User: How can a small protein grip an exposed sheet where greasy side chains lie beside charged ones? The target is a cupin type-2 domain-containing protein, and the binder is a 63-residue minibinder.

Target: MEPVQLYDFSQKVLFSPAARGEGFIKLSVTTGKKGARSVAHSHPRDEVTLTLKGEAILRAGGEEYRMTEGTAVRLPPGLDHTVEVISDEWVVVAAYCDECMLCRGPEGILTP

Starting binder: LSAFERLYRRLSERAPSPDTPTVVKPDDVRVELRRNGDRVALVLRDEDGEEELADFPAEFLDR

Backbone model:
């Protein structure tokens, strides 16, 4: 299974209903290296993440949330957020939108 | 897919507000990886018990 490159992040898709015409929510494992930072973005559906390794900062709604190993996060629809990896490596399981072009675009700019 | 809906439900039930993030630390809700050969099970644990969310190839965790 080849990872999809999302700027400074790498993603392995565990389940992609949209790729099979069944679509709405994909399940993925994403890895980021220290200093990796997502663009500000949001999703039209709830997102859930589960940090498996490392630590990252979630910024949303003017607040910062530390995502450490074992931390589970739900992000509501439409909430702009960024993620910045602060450990050497951050590994996360994420479930979020698999149906829009931004979430599946060839440049892979959308992260959890 | 149903394991996925169970995860959404558990986290949504803990949401303090519908318009802010829900962040749950390991002492309340814990996610564990349980490797068996070339497969890995992703297991959710909370005060209600233990539930497998997903089972996937262990190679997904390599690099």
């Amino acid at each position: 299974m080849e990872p999809v490159q999302l700027y400074d992040f790498s993603q392995k898709v565990l389940f992609s209903p949209a790729a099979r015409g069944e679509g709405f929510i994909k399940l993925s494992v994403t890895t980021g290296k220290k200093g990796a930072r997502s663009v500000a973005h949001s999703h039209p559906r709830d997102e859930v993440t589960l940090t498996l390794k490392g630590e990252a900062i979630l910024r949303a709604g003017g607040e910062e949330y530390r995502m450490t190993e074992g931390t589970a996060v739900r992000l509501p629809p439409g909430l702009d957020h960024t993620v910045e990896v602060i450990s050497d490596e951050w590994v996360v399981v994420a479930a979020y939108c698999d149906e829009c072009m931004l979430c599946r675009g060839p440049e892979g700019i959308l992260t959890p | 897919l149903s394991a996925f809906e169970r995860l959404y439900r558990r986290l949504s039930e803990r949401a303090p507000s519908p318009d802010t993030p829900t962040v749950v630390k390991p002492d309340d809700v814990r996610v564990e990886l349980r490797r068996n050969g070339d497969r890995v099970a992703l297991v959710l644990r909370d005060e209600d018990g233990e539930e497998e969310l997903a089972d996937f190839p262990a190679e997904f965790l390599d690099r």

Model: It has to cover nonpolar residues such as the target's V48 and L50 while leaving nearby D46 and R74 with water or polar partners. The starting binder lays its first helix across this surface and pairs its first strand with the target's backbone at A72 and R74. All structures and changes in binding here are predictions, not measurements. Each round mutates the parent, the best binder so far.

User: What comes of Y to K at position 8, in the first helix, with E to W at position 59, in the second?

Model: The pair scores level with the parent, which stays. K8 rests against target D46 and V48 as the tyrosine did. W59 gains target M1, while binder T22 loses a hydrogen bond to target R74.

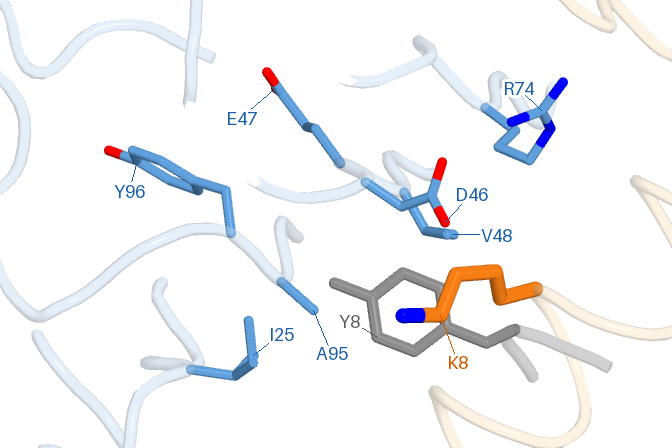
Y to K at position 8, old side chain gray and new orange, with target residues including D46 and V48 in blue. Dashes in these pictures mark polar contacts in a single prediction; the text follows the consensus of the predictions, so the two can differ.

User: And L to K at position 7, in the first helix, with V to M at position 24, in the first strand?

Model: The calculation disfavors them. L7 covered target V48, and V24 paired with target A72. The variant has no reliable pose, so a cost for putting charge against V48 is only an inference.

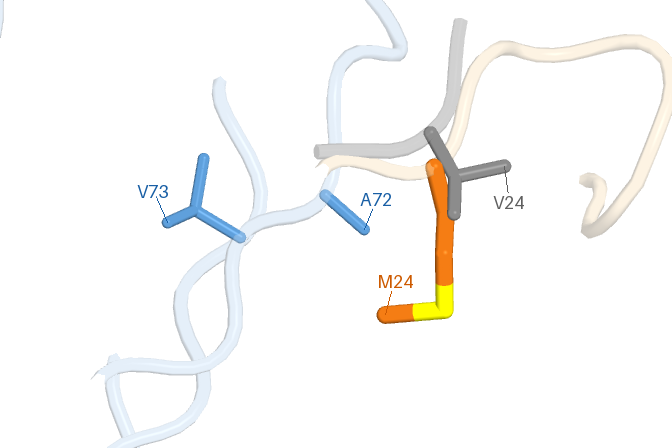
V to M at position 24, beside target A72 and V73.

User: What about F to D at position 4 and F to Y at position 60, one in each helix?

Model: This scores below the parent. F4 lay on target L27 and A95, and F60 on target M1 and L14. Aspartate probably suits a greasy patch poorly, but the new contacts are uncertain.

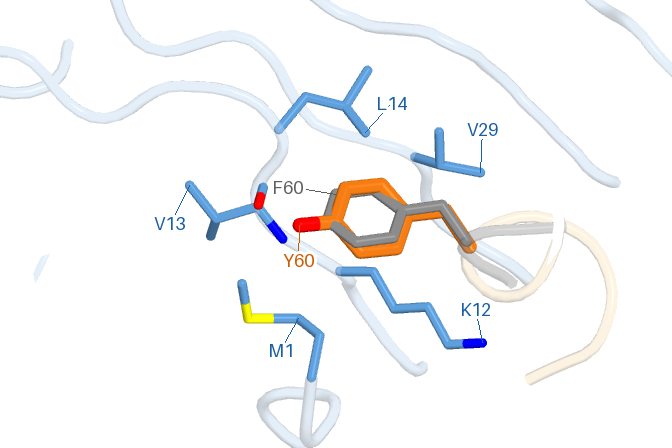
F to Y at position 60, overlaid on the parent's pose near target M1 and L14.

User: Take L to T at position 11, V to I at position 31 and L to V at position 61.

Model: The set is disfavored. Helical L11 reached target V48, A72 and R74, strand residue V31 met target L50, and L61 grazed target L52. Threonine may be too short, though no dependable pose confirms that.

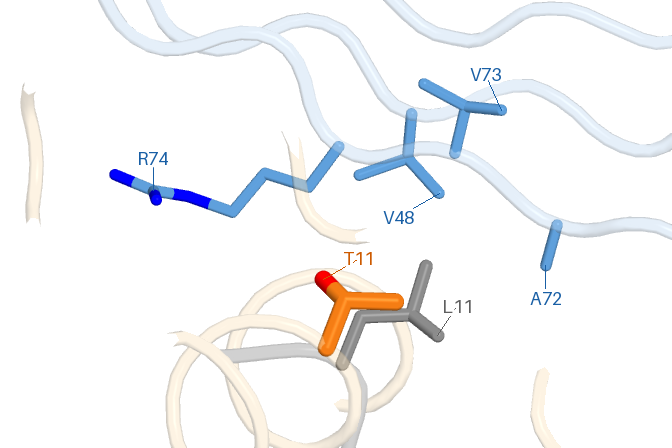
L to T at position 11, with target V48, A72 and R74.

User: How do L to P at position 7 and, in a loop, V to M at position 29 fare?

Model: They score below the parent, and the binder's placement is unclear. V29 only skimmed target G70. Proline removes the leucine covering target V48 and may distort the helix.

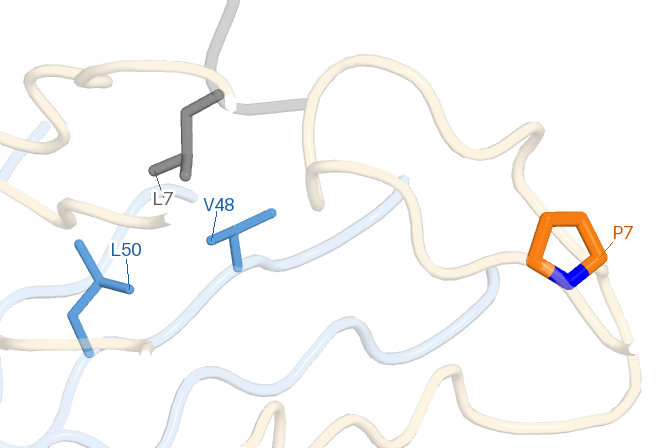
L to P at position 7, overlaid on the parent's pose near target V48 and L50.

User: And L to D at position 7, with the loop mutations S to W at position 17 and P to F at position 18?

Model: The calculation disfavors these too, leaving no trustworthy pose. Both loop residues brushed target R74. Either their added bulk or a carboxylate facing target V48 could be responsible.

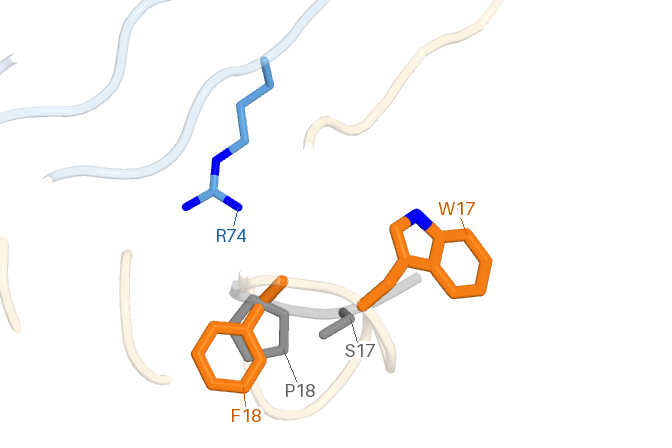
S to W at position 17 and P to F at position 18, near target R74.

User: What of Y to F at position 8 with L to W at position 42, in the third strand?

Model: This scores far above the parent and replaces it. F8 keeps target D46 and V48 and adds I25, E47 and A95. Where L42 hardly reached the sheet, W42 spreads over target L27, V48, T49, L50 and V93. Fuller nonpolar burial is the likely reason, though neither mutation is tested alone.

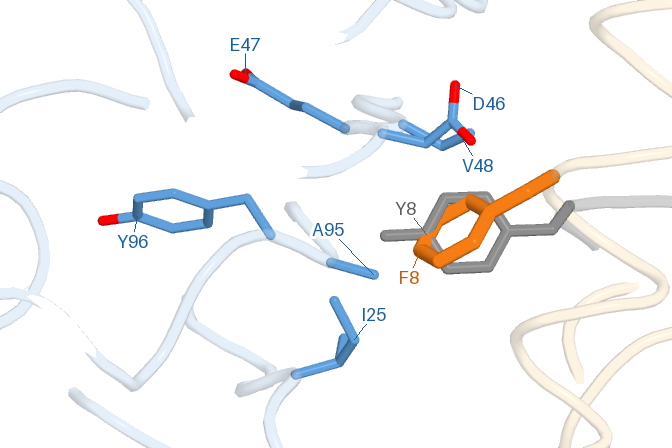
Y to F at position 8, among target I25, D46, V48 and A95.

User: Next, V to L at position 24, K to R at position 25 and F to I at position 60?

Model: The calculation favors the trio, which carries forward. L24 keeps the backbone bond to target A72, and loop residue R25 bonds to target T71 and the R66 backbone as lysine did. I60 holds target L14 but drops F15. These contacts do not explain the gain.

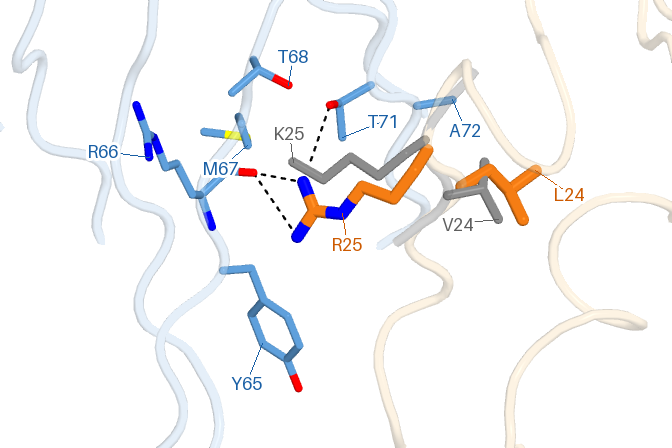
K to R at position 25 and V to L at position 24, with target R66, T71 and A72.

User: What follows from F to W at position 8 and I to T at position 60?

Model: The variant falls far below the parent and cannot be placed reliably. Tryptophan may crowd the space between target I25 and V48, while threonine offers target L14 less nonpolar surface.

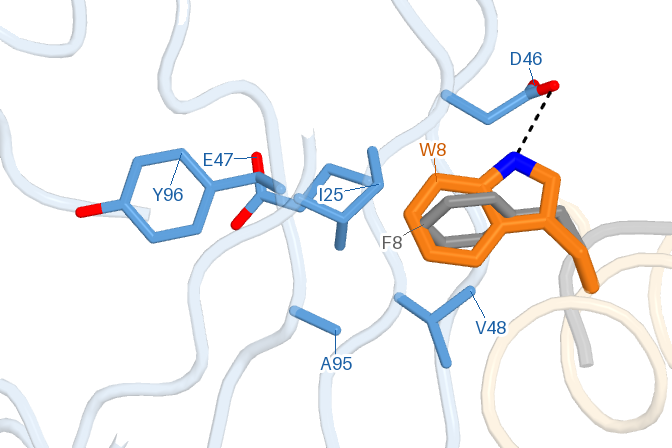
F to W at position 8, near target I25, D46 and V48.

User: And F to H at position 8, again with I to T at position 60?

Model: It is strongly disfavored, and the binder shifts. H8 hydrogen-bonds to target D46 but leaves I25, E47 and A95, and T60 moves from target L14 to V29. The polar bond apparently cannot repay the lost packing.

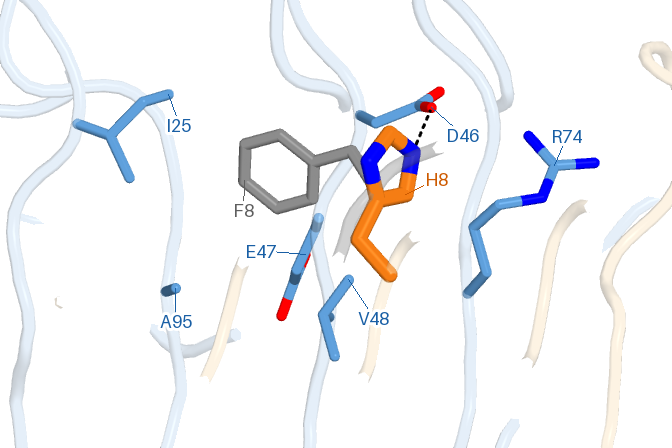
F to H at position 8, with target D46, V48 and R74.

User: How about F to Y at position 8 with I to E at position 60?

Model: That scores below the parent. Y8 retains most ring contacts and bonds to the backbone of target A95, while E60 only grazes target L14. Burying a hydroxyl or losing isoleucine's packing could each carry a cost.

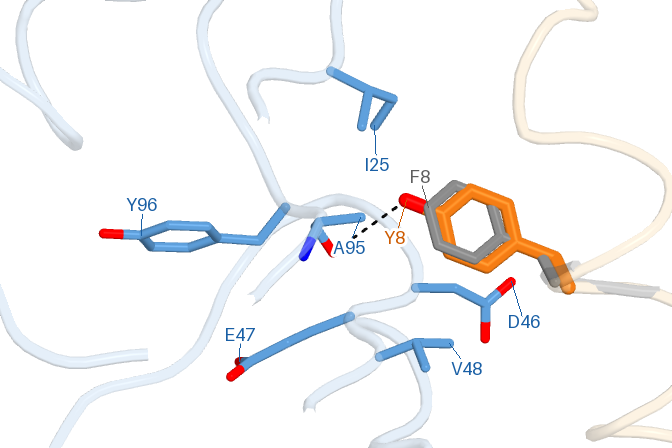
F to Y at position 8, beside target I25, V48 and A95.

User: Consider S to R at position 12, in the first helix, and F to Y at position 56, in the fourth strand.

Model: Together they are favored, giving a new parent. R12 still lies against target R74, despite the like charge, and adds a salt bridge to target D46. Y56 keeps target L27 and gains F15. Either or both may help.

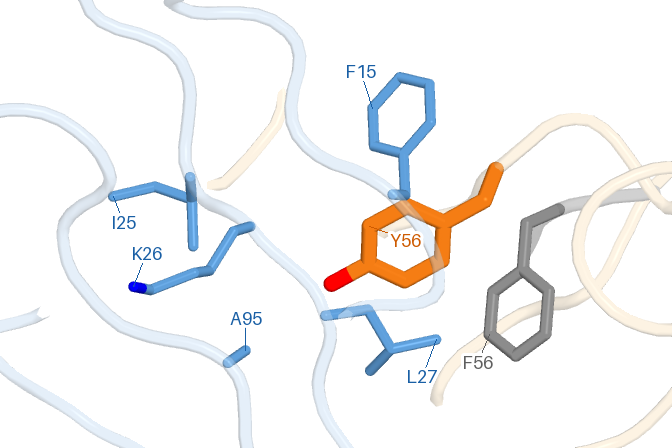
F to Y at position 56, with target F15 and L27.

User: What about R to D at position 12 and, in a loop, T to G at position 20?

Model: The calculation heavily disfavors them. D12 trades the salt bridge with target D46 for one with R74, and binder positions 18 and 20 lose their backbone bonds to that arginine. Glycine may loosen the loop, so charge reversal cannot take all the blame.

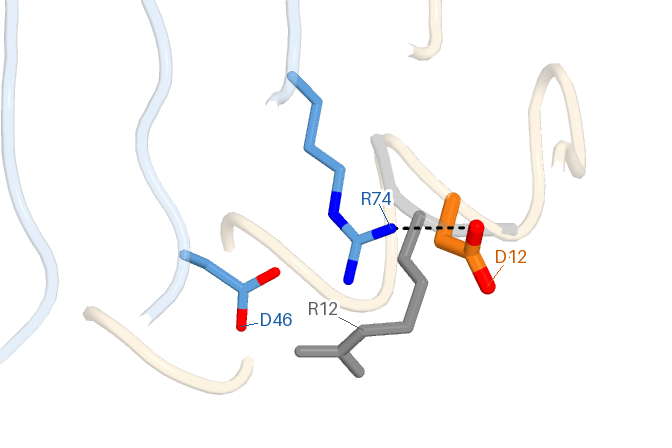
R to D at position 12, near target D46 and R74.

User: And the strand mutations T to V at position 22 and E to V at position 32?

Model: They score far below the parent, with no credible pose. T22 held target R74 through backbone pairing, another hydrogen bond and packing, whereas E32 scarcely met target L50. Valine's lack of a hydroxyl at 22 is one plausible cause.

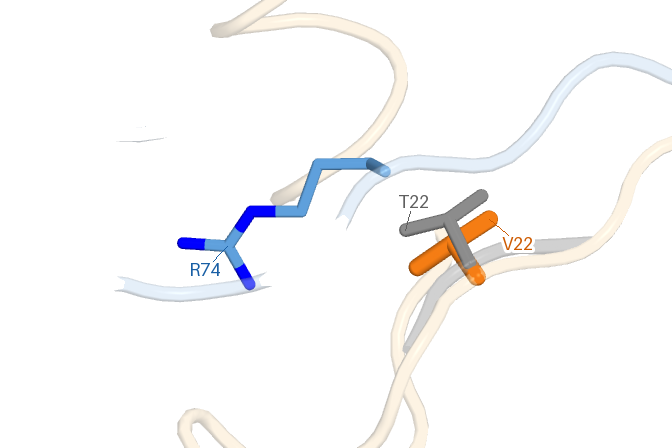
T to V at position 22, beside target R74.

User: What happens with L to H at position 11 and R to K at position 25?

Model: This round is strongly disfavored. K25 preserves arginine's contacts, but H11 lets go of target V48 and R74, and neighboring binder L7 and F8 lose packing. That suggests histidine unsettles the helix's fit.

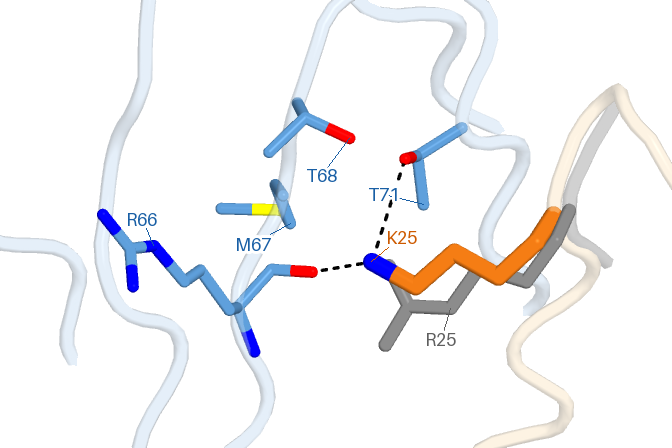
R to K at position 25, with target R66 and T71.

User: Then L to H at position 7 with E to M at position 32?

Model: The result scores far below the parent. H7 gives up target V48, binder F8 loses target D46 and E47, and M32 remains as marginal as glutamate was. The missing leucine seems the likelier cause.

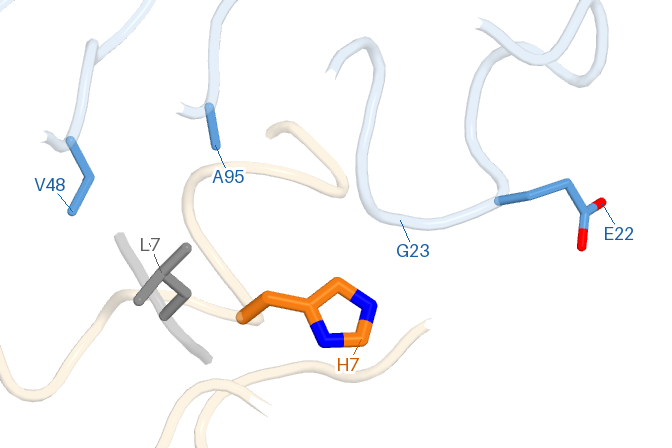
L to H at position 7, near target G23 and V48.

User: Suppose L to H at position 7 comes with I to L at position 60.

Model: Again the calculation strongly disfavors it. H7 finds no lasting partner, and L60 touches target F15 alone, where this parent's I60 meets both L14 and F15. The shared histidine adds weight to the case for a nonpolar residue at 7.

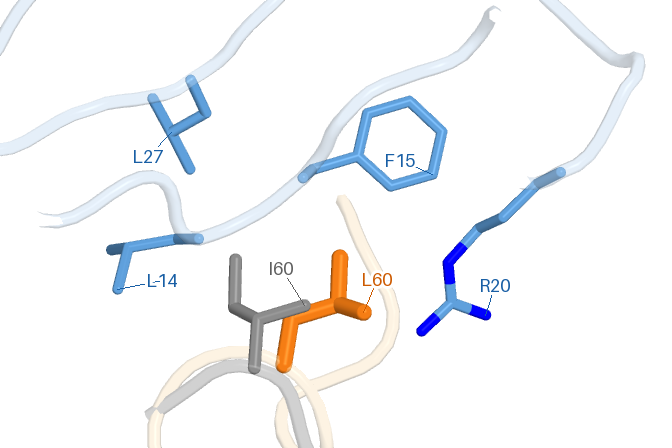
I to L at position 60, with target L14 and F15.

User: How do D to G at position 19, in the loop, and Y to E at position 56 compare?

Model: They score below the parent. E56 largely surrenders the ring's packing on target F15 and L27, probably a poor setting for charge. Position 19 stays peripheral, although binder P18 loses its backbone bond to target R74.

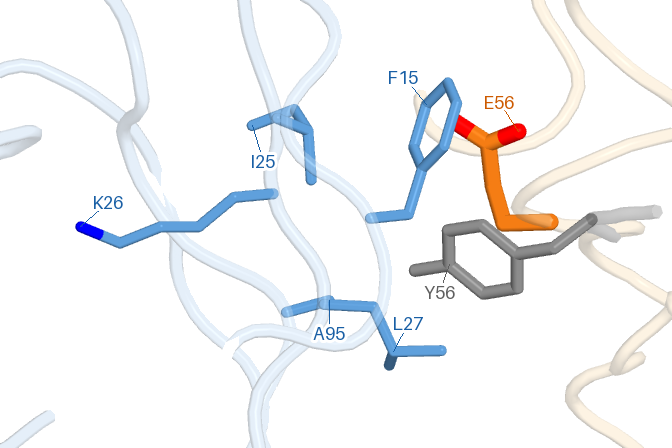
Y to E at position 56, beside target F15 and L27.

User: And F to W at position 4 with R to L at position 12?

Model: The pair is disfavored. W4 keeps target I25, adds A95 and bonds to the G23 backbone, but L12 cannot form the salt bridge to target D46. Binder L7 also leaves target V48, and W42 leaves target V93, so the losses seem to outweigh the gains.

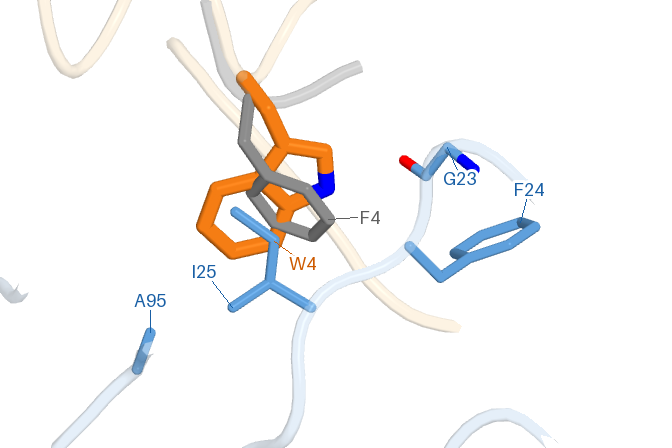
F to W at position 4, with target G23, I25 and A95.

User: Which design comes out best overall?

Model: The parent carrying F8, R12, L24, R25, W42, Y56 and I60 scores far above the start, and its interface is predicted with confidence.

Final binder: LSAFERLFRRLRERAPSPDTPTVLRPDDVRVELRRNGDRVAWVLRDEDGEEELADYPAEILDR

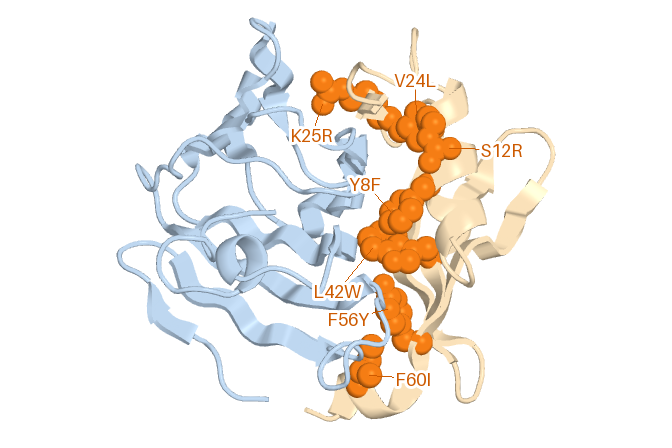
The final complex, target pale blue and binder pale orange, with side chains that differ from the start as orange spheres.

User: So what does this target want from a binder?

Model: The predictions favor a nonpolar center, with binder L7, F8, L11 and a broad W42 gathered around target V48. Beside it, F4 covers target I25, while aromatic Y56 and aliphatic I60 cover the target's L14, F15 and L27 patch.

At the polar rim, they favor backbone pairing from binder T22 and L24 to target R74 and A72, a hydrogen-bond donor at 25 for target R66 and T71, and arginine at 12 within reach of target D46.

They disfavor variants with polar residues or proline at 7, polar residues at 11 or 60, acids at 4, 12 or 56, valine at 22, or other rings in place of F8. Since every round combines mutations, each preference for a single position remains an inference.